A binder to this site must cover nonpolar side chains that lie among acidic and polar ones, across strands, loops and a short helix, without leaving buried charges unpaired. The target is the proteinase inhibitor I42 chagasin domain-containing protein of Peteryoungia ipomoeae, possibly a single domain of it, and the binder is a nanobody. All structures and binding effects here are computed and await experimental testing.

Target sequence: MPLEPEGNFLKTVLVTDADDETLITADLGDVLLVELEENPTTGYRWELTEKGDLPLVTSGFTPPADTAPGAGGLRRFSFDADTAVEHRLIFRLQRAWERPDQFIKSFKVIVRVRDN

Starting nanobody: QVQLVETGGGLVQAGGSLRLSCATSGFTDRIYSMGWYRQAPGKERELVASIILDGIIEYADSVKGRFTISRDNAKNTISLEMNSLKPDDTAVYYCNISIKRRGLEDNWGQGTQVTVSS

Structure prediction before any mutation:
């Protein structure tokens, strides 16, 4: 049987564009931080369309450090992993004035929260 | 049951330094935060410094720049290096650990006295 270390800190689990269509593992009590690239000058914004039982804590946009015209930034979403089940997170890159099915990109992950 | 043992308190002259340590025993995972609080006579217990999640550090304004909190993840211990001590820092210092499972559970040490003479 493997030896487990005494005491472990909960962590921030970072999820980025590269994690699209993957399984993300978190421990009960962890904070999940989703960061997605977004260029708001285009009118498109990442919208959360499905979160399962993961409570969304905060969301916001961090503009690029470089002020180049048309430069994108990061849309961030923070969740608490408070329920030890699998959750589906789905985001769509869409314009608010268009129908939801006119999104141009989707981002999806399965989040498995363990209660070890 | 988690047990917390503080060491390193004592008497020191103003301007001096102390290093507090907090060791854990019988502890499991899911630590949300570990930190130091203090309580002076006639006052409420107040936060001094904490390490939250995987490294977010908070300090009380009154100690910023003078105190440094650190941790040893392998041993689940934390230390508080206290420099430029002032008489106002005189208090009992308590180690705290918050564990999150289906809610937050705070655990406290017995406290260690720090006395700063003028």
């Amino acid at each position: 049987m493997p030896l487990e270390p005494e005491g472990n800190f909960l962590k921030t689990v970072l999820v980025t564009d590269a994690d699209d269509e993957t399984l993300i593992t978190a421990d009960l009590g962890d904070v999940l931080l989703v960061e997605l690239e977004e260029n708001p000058t285009t009118g498109y914004r990442w919208e959360l369309t499905e979160k399962g039982d993961l409570p969304l804590v905060t969301s916001g946009f961090t503009p690029p450090a470089d002020t180049a015209p048309g430069a994108g930034g990061l849309r961030r979403f923070s969740f608490d992993a408070d329920t030890a089940v699998e959750h589906r997170l789905i985001f769509r890159l869409q314009r608010a004035w268009e129908r939801p099915d006119q999104f141009i990109k989707s981002f999806k992950v399965i989040v498995r929260v363990r209660d070890n | 049951q988690v047990q917390l043992v503080e060491t390193g308190g004592g008497l020191v002259q103003a301007g001096g330094s102390l290093r507090l340590s907090c060791a854990t025993s019988g502890f499991t995972d899911r630590i949300y935060s570990m930190g130091w609080y203090r309580q002076a006579p006639g006052k409420e217990r107040e936060l001094v410094a904490s390490i939250i999640l995987d490294g977010i550090i908070e300090y009380a304004d009154s100690v910023k720049g003078r105190f440094t909190i650190s941790r040893d993840n392998a041993k689940n211990t934390i230390s508080l290096e206290m420099n430029s001590l002032k008489p106002d820092d005189t208090a009992v210092y308590y180690c705290n650990i918050s564990i999150k499972r289906r809610g937050l559970e705070d655990n406290w040490g017995q406290g260690t006295q720090v006395t700063v003479s003028s």

Numbering runs sequentially along each chain rather than by an antibody scheme, and residues belong to the binder unless marked as the target's. Each variant is built on the working design, the best so far, and replaces it only if predicted to be better. The starting nanobody has no reliably modelled binding position.

## Variant 1

The variant with Y to R at position 32 (CDR1) and K to R at position 100 (CDR3) is predicted to behave as a compromised binder. Neither it nor its parent docks reliably, so contacts cannot explain the decline.

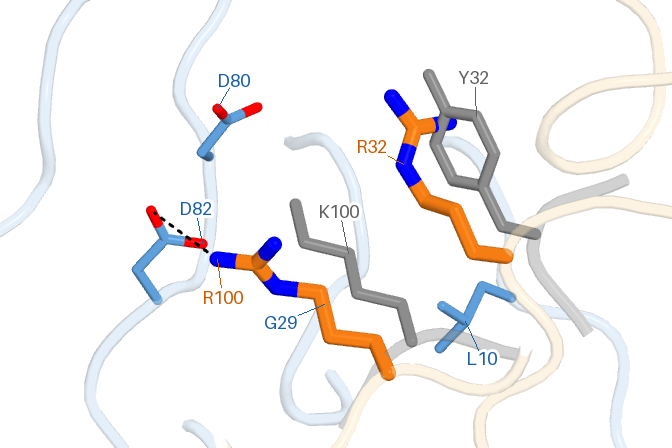
Y to R at 32 and K to R at 100 near target L10, G29, D80 and D82, with old side chains gray, new ones orange and target residues blue. Each close-up shows one of several predicted models, with close polar atoms joined by dashes; a bond that most other predictions lack is treated as absent in the text.

## Variant 2

This variant combines I to V at position 31 and Y to R at position 32 (CDR1) with I to K at position 51 and L to G at position 53 (CDR2). Against the working design, it wins on predicted affinity by a wide margin, and all four mutations carry forward.

A defined complex appears. V31 forms backbone-to-backbone hydrogen bonds with target N8 and L10 and rests against target N8 and F9. R32 lies along target L10, V31, V57 and D80, hydrogen bonds to target S78 and forms a salt bridge with target D80. K51 pairs with target E6 and leans on target F9, while G53 only grazes target F9, L10 and T12.

Arginine and lysine plausibly suit this surface because their hydrocarbon stems cover nonpolar groups while their charged tips reach acids. No mutation earns the credit alone, and R32 did not produce a defined complex in variant 1.

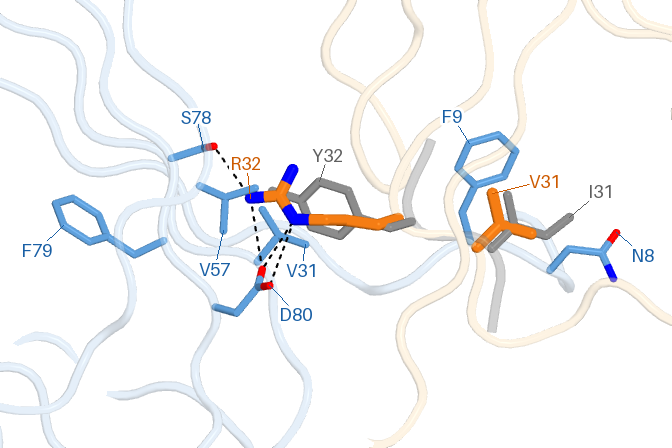
I to V at 31 and Y to R at 32, with the designs superimposed, near target N8, F9, V57 and D80.

## Variant 3

With V to S at position 31 and R to Y at position 32, predicted affinity comes out far behind the working design. The defined complex is lost. Serine offers target F9 less nonpolar surface, and tyrosine cannot form the salt bridge with target D80, so either could be responsible.

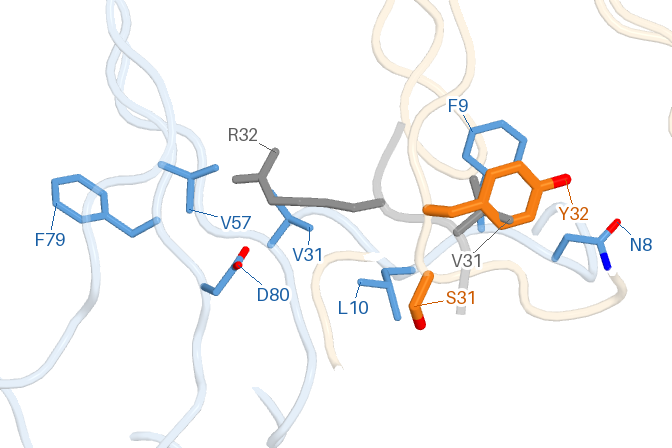
V to S at 31 and R to Y at 32, with the designs superimposed, near target F9, L10 and D80.

## Variant 4

The variant with T to V at position 28, R to Q at position 30, D to R at position 54 and L to F at position 104 behaves in the model as a severely compromised binder. No dependable placement remains. In the working design, T28 and L104 are peripheral, whereas R30 bonds to the target N8 backbone and covers target L10. D54, in CDR2, bonds to the backbone of target L10 and T12 beside target K11, where a positive charge may be unwelcome.

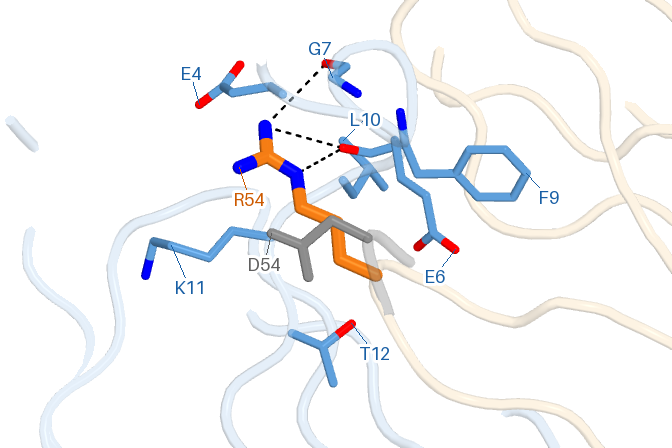
D to R at 54 near target L10, K11 and T12.

## Variant 5

Against the working design, the variant with T to I at position 28, K to I at position 51, G to L at position 53 and D to G at position 54 loses heavily on predicted affinity. Its docking is uncertain. Isoleucine cannot pair with target E6, and glycine removes the side chain that reached target K11 and T12. Both are plausible costs.

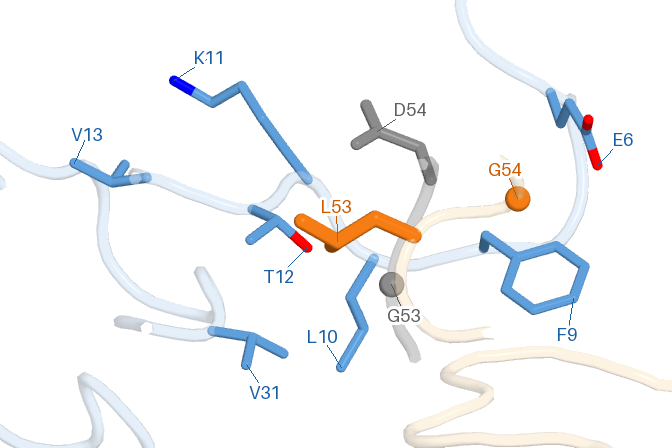
G to L at 53 and D to G at 54, with the designs superimposed, near target F9, K11 and T12.

## Variant 6

The computed affinity of the variant with V to S at position 31 and G to I at position 53 falls far behind. Again no clear complex forms. Serine may weaken the contact with target F9, while a branched side chain at 53 may disturb the loop beside it.

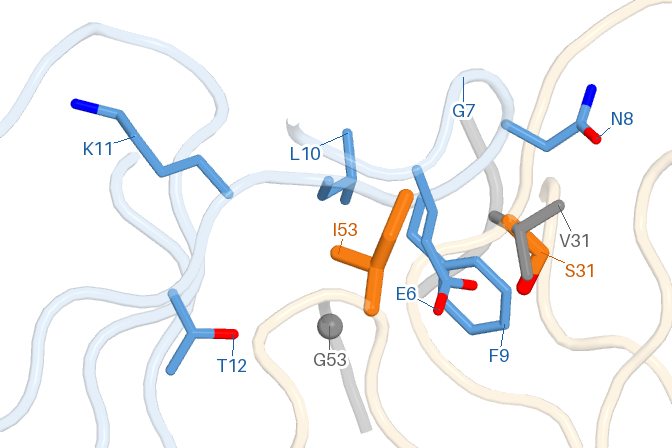
V to S at 31 and G to I at 53, with the designs superimposed, near target N8, F9 and L10.

## Variant 7

The variant with R to T at position 32, M to E at position 34, D to Y at position 54 and G to N at position 55 is predicted to be a much poorer binder. It finds no settled position. G55 had no steady contact, but the other mutations remove the salt bridge to target D80, put a charge where M34 met target F9, and replace the aspartate beside target K11.

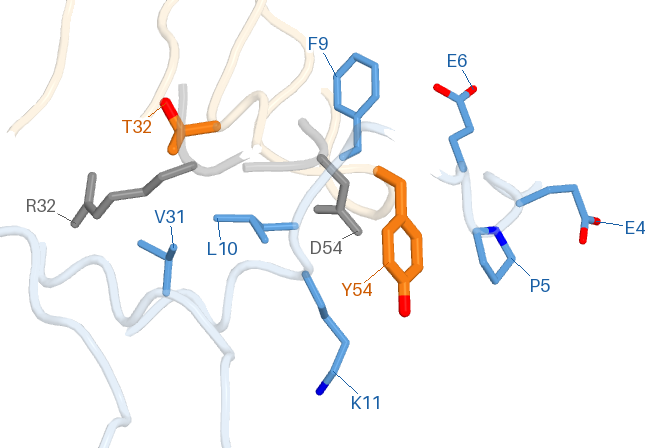
R to T at 32 and D to Y at 54 near target L10, K11 and V31.

## Variant 8

With V to I at position 31, G to L at position 53, G to L at position 55 and E to D at position 58, the variant loses by a large margin on modelled affinity. The binding mode dissolves. E58 only brushed target R76, so restoring the starting residues at 31 and 53, both near target F9, seems the likelier cause.

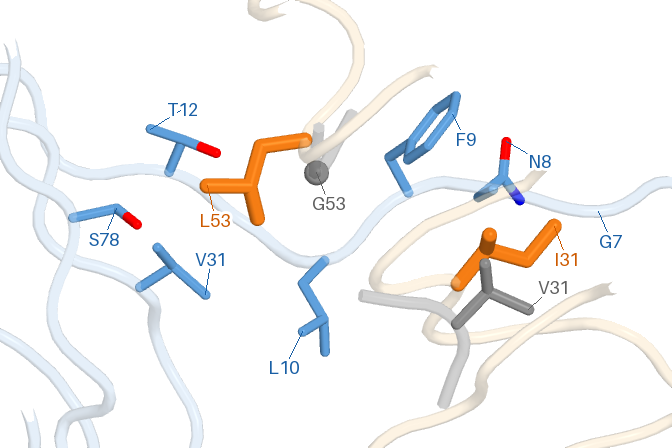
V to I at 31 and G to L at 53 near target N8, F9 and L10.

## Variant 9

Predicted affinity comes out far behind for D to S at position 29, V to W at position 31, R to N at position 32 and I to Y at position 56. No reliable complex survives. Tryptophan may crowd the backbone pairing with target N8 and L10, and asparagine lacks the charge that suited target D80. D29 was marginal, while I56 lay against target L33.

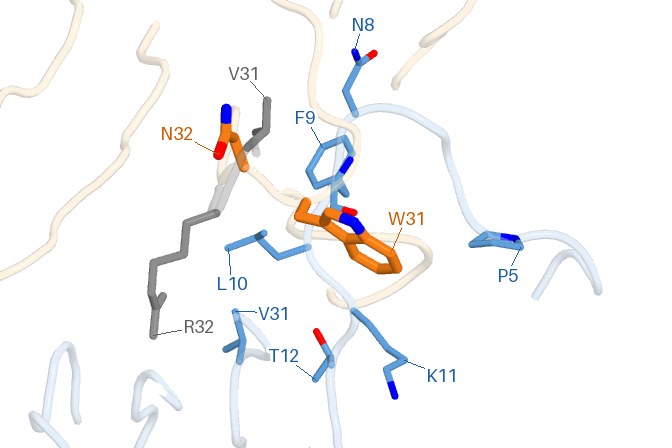
V to W at 31 and R to N at 32, with the designs superimposed, near target N8, F9 and L10.

## Variant 10

The variant with D to W at position 29 and I to R at position 52 is modelled as a badly compromised binder. It cannot be placed with confidence, although D29 only skimmed target N8, and I52 target T12 and V31. These light contacts do not explain so large a loss.

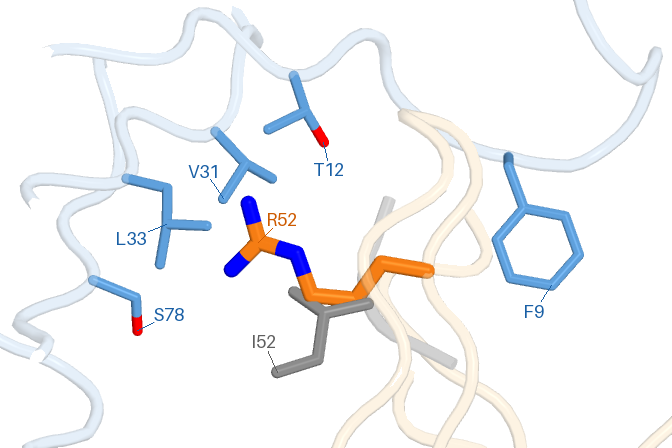
I to R at 52, with the designs superimposed, near target T12, V31 and L33.

## Variant 11

Against the working design, the variant with D to K at position 29, R to S at position 32, I to Y at position 52 and D to S at position 54 loses sharply on predicted affinity. Its placement is unresolved. The serines lack the charges of R32 and D54, which lay beside target D80 and K11 respectively, though the other mutations may contribute.

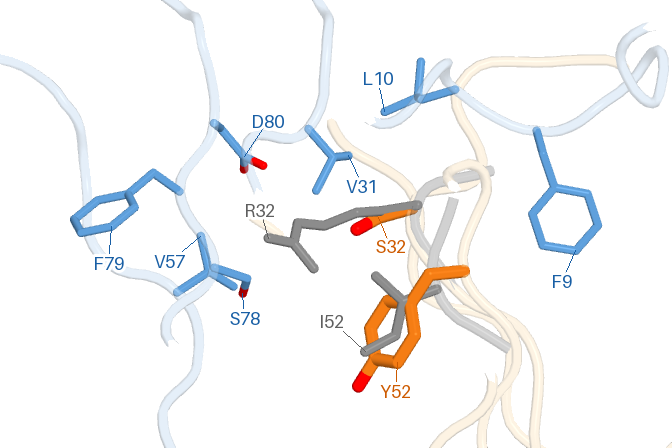
R to S at 32 and I to Y at 52, with the designs superimposed, near target V31, V57 and D80.

## Variant 12

The predicted affinity of the variant with T to S at position 28 and G to S at position 53 comes out behind. Both serines gain backbone hydrogen bonds, S28 to target N8 and S53 to target T12, and S53 also meets target F9. However, the binder shifts, and R32 loses its packing with target V31 and D80 and its bond to target S78. The local gains apparently do not repay these losses.

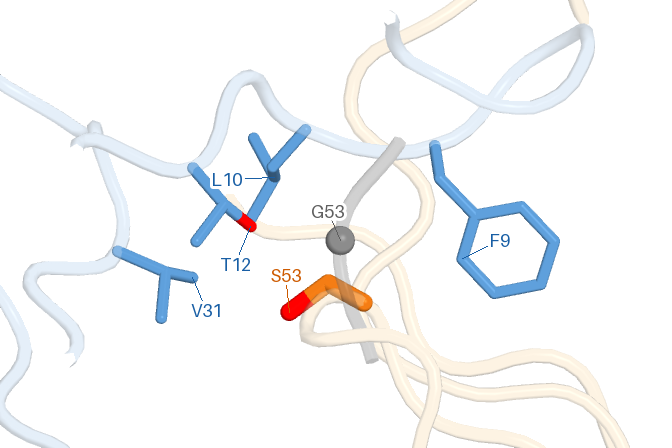
G to S at 53 near target F9, L10 and T12.

## Variant 13

The variant with G to V at position 53 and E to T at position 58 is expected to behave as a far weaker binder. It has no well-defined docking. Both original residues touched the target only lightly, so an effect of branched valine on the CDR2 loop shape is possible but unproven.

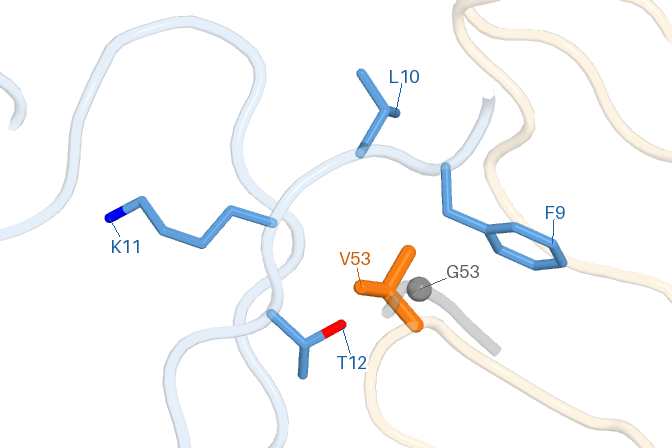
G to V at 53 near target F9, L10 and T12.

## Variant 14

With K to R at position 51 and G to R at position 53, the variant loses substantially on computed affinity. The complex becomes indeterminate. R51 keeps the charge that paired with target E6, so the cause may be its larger tip or the long side chain added at 53.

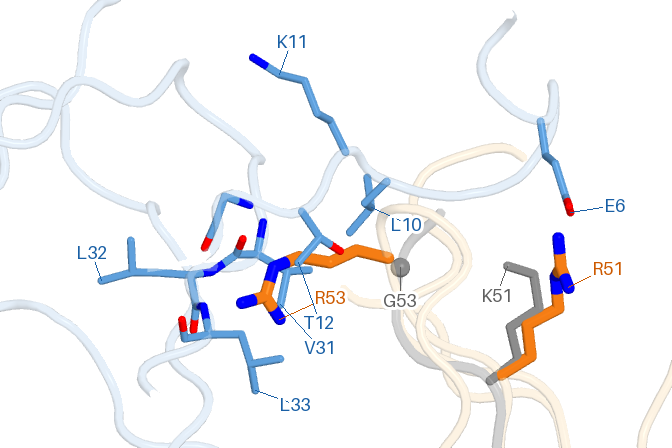
K to R at 51 and G to R at 53, with the designs superimposed, near target E6, K11 and T12.

## Variant 15

Modelled affinity comes out behind for G to Y at position 53 and G to Y at position 55. The binder moves to a different position. Y53 lies against target V31, V57 and S78 and hydrogen bonds to target D80, while Y55 meets target L33 and bonds to target S78. R30, D54 and I56 also gain contacts, but R32 loses the same ones as in variant 12. Bulk at 53 can therefore be accommodated, though the tyrosines appear to compete with R32 for its site.

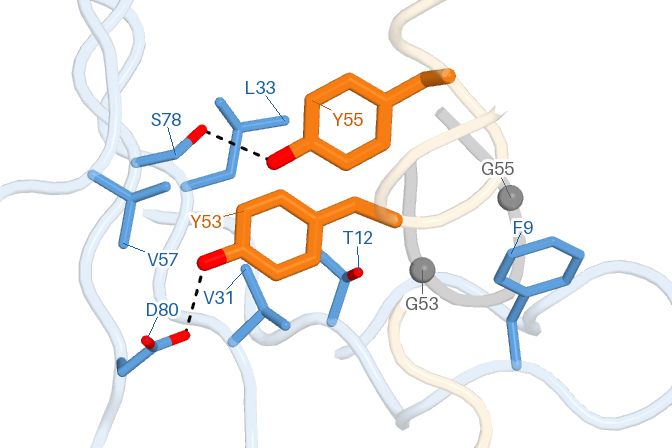
G to Y at 53 and 55 near target L33, V57, S78 and D80.

## Variant 16

The variant with R to K at position 30 and L to I at position 104 is predicted to behave as a poorer binder. K30 touches target N8 and L10 but lacks the backbone pairing that R30 made with target N8, and I104 remains peripheral. K100 also loses packing with target D80, and D61 with target P63. Even conservative mutations seem able to loosen this interface.

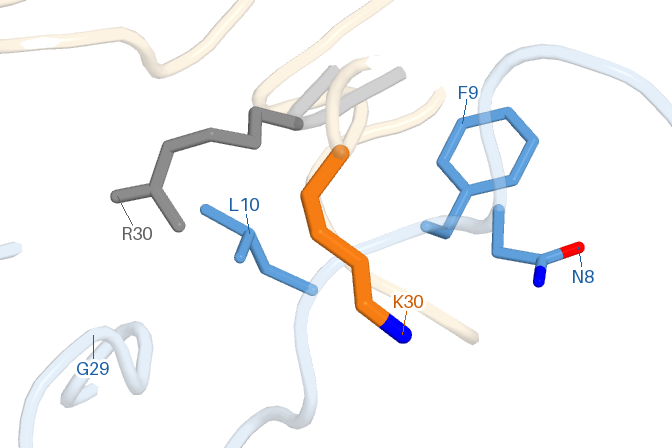
R to K at 30 near target N8, F9 and L10.

## Variant 17

Against the working design, the variant with G to R at position 55 and K to R at position 100 wins on predicted affinity, and both mutations carry forward. R55 rests on target T12, where glycine had no steady contact. R100 keeps the contact with target L10 and the salt bridge to target D80, but not the one K100 made to target D82.

The binder shifts, bringing I52 against target V57 and giving D54 a further hydrogen bond to target T12. R32 loses its bond to target S78 and its packing with target D80, so those contacts appear expendable. Closer CDR2 engagement may account for the gain.

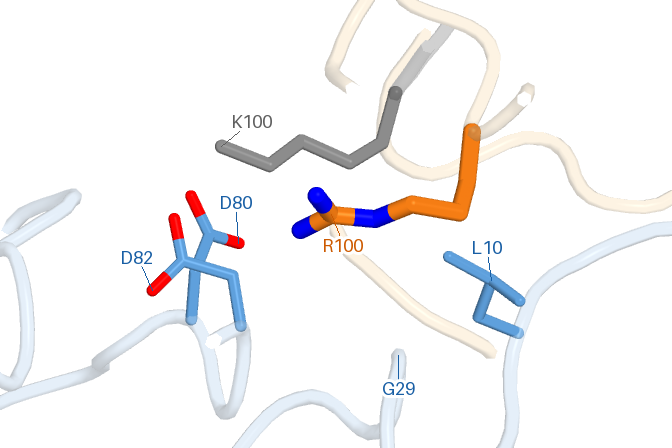
K to R at 100 near target L10, D80 and D82.

## Variant 18

The predicted affinity of the variant with G to L at position 53 and R to V at position 55 comes out far behind the new working design. Reliable docking disappears, as in every design carrying L53. That pattern implicates leucine, although replacing the arginine that met target T12 may also matter.

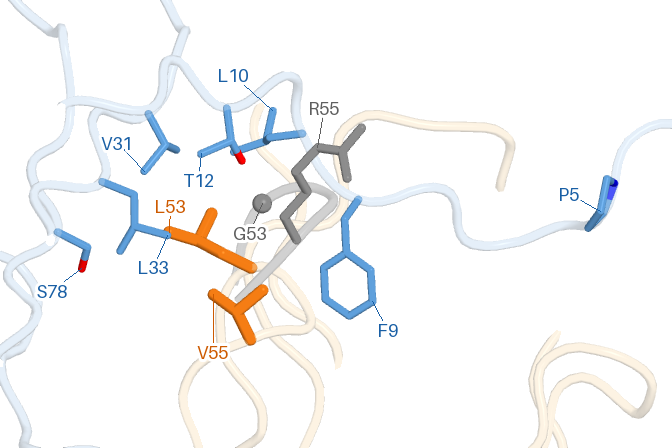
G to L at 53 and R to V at 55 near target F9, L10 and T12.

## Variant 19

The variant with T to V at position 28 and E to Y at position 58 is predicted to behave as an improved binder, and both mutations carry forward. V28 makes a backbone hydrogen bond to target N8, which T28 only brushed. Y58 lies against target T58 as glutamate did, perhaps with a better-suited neutral surface. F27 now meets target N8, and R100 gains a salt bridge to target D82. V28 was also in variant 4, which suggests that the other mutations caused that loss.

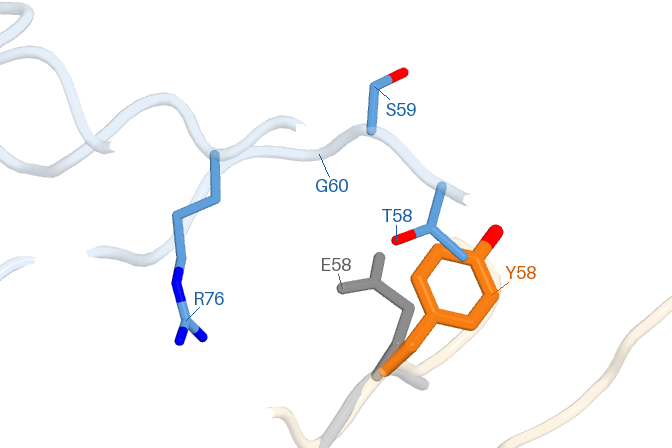
E to Y at 58 near target T58, S59 and R76.

## Final design and requirements of the site

Variant 19 is the best design overall, with a confidently modelled interface and far better predicted binding than the starting nanobody.

Final sequence: QVQLVETGGGLVQAGGSLRLSCATSGFVDRVRSMGWYRQAPGKERELVASKIGDRIIYYADSVKGRFTISRDNAKNTISLEMNSLKPDDTAVYYCNISIRRRGLEDNWGQGTQVTVSS

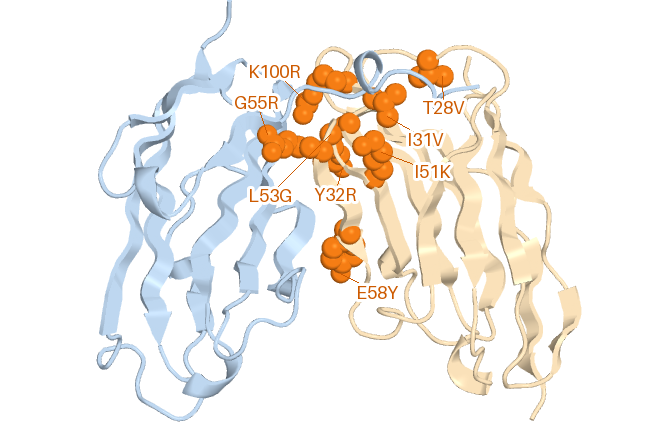
The whole final complex, with the target pale blue, the binder pale orange and side chains that differ from the start as orange spheres.

Because mutations always came in groups, the preferences at individual positions are inferences. The predictions favor a binder that pairs its backbone with the target stretch from N8 to T12, through R30, V31 and D54, and surrounds target F9 with V31, M34, K51 and framework R71. They favor long basic side chains facing the target's acids: K51 at target E6, R32 at target D80 and R100 at target D82. Position 31 suits a compact nonpolar residue, 53 glycine, and 54 a short acid beside target K11 and T12. Around this core, V28 at target N8, R55 at target T12, and I52, I56 and Y58 on the target's strands extend the contact.

The predictions disfavor removing the charge at 32 or 54, making 31 polar or larger, and adding a side chain at 53, particularly a branched nonpolar one. New contacts are no sure benefit when they come with R32 moving away from target V31.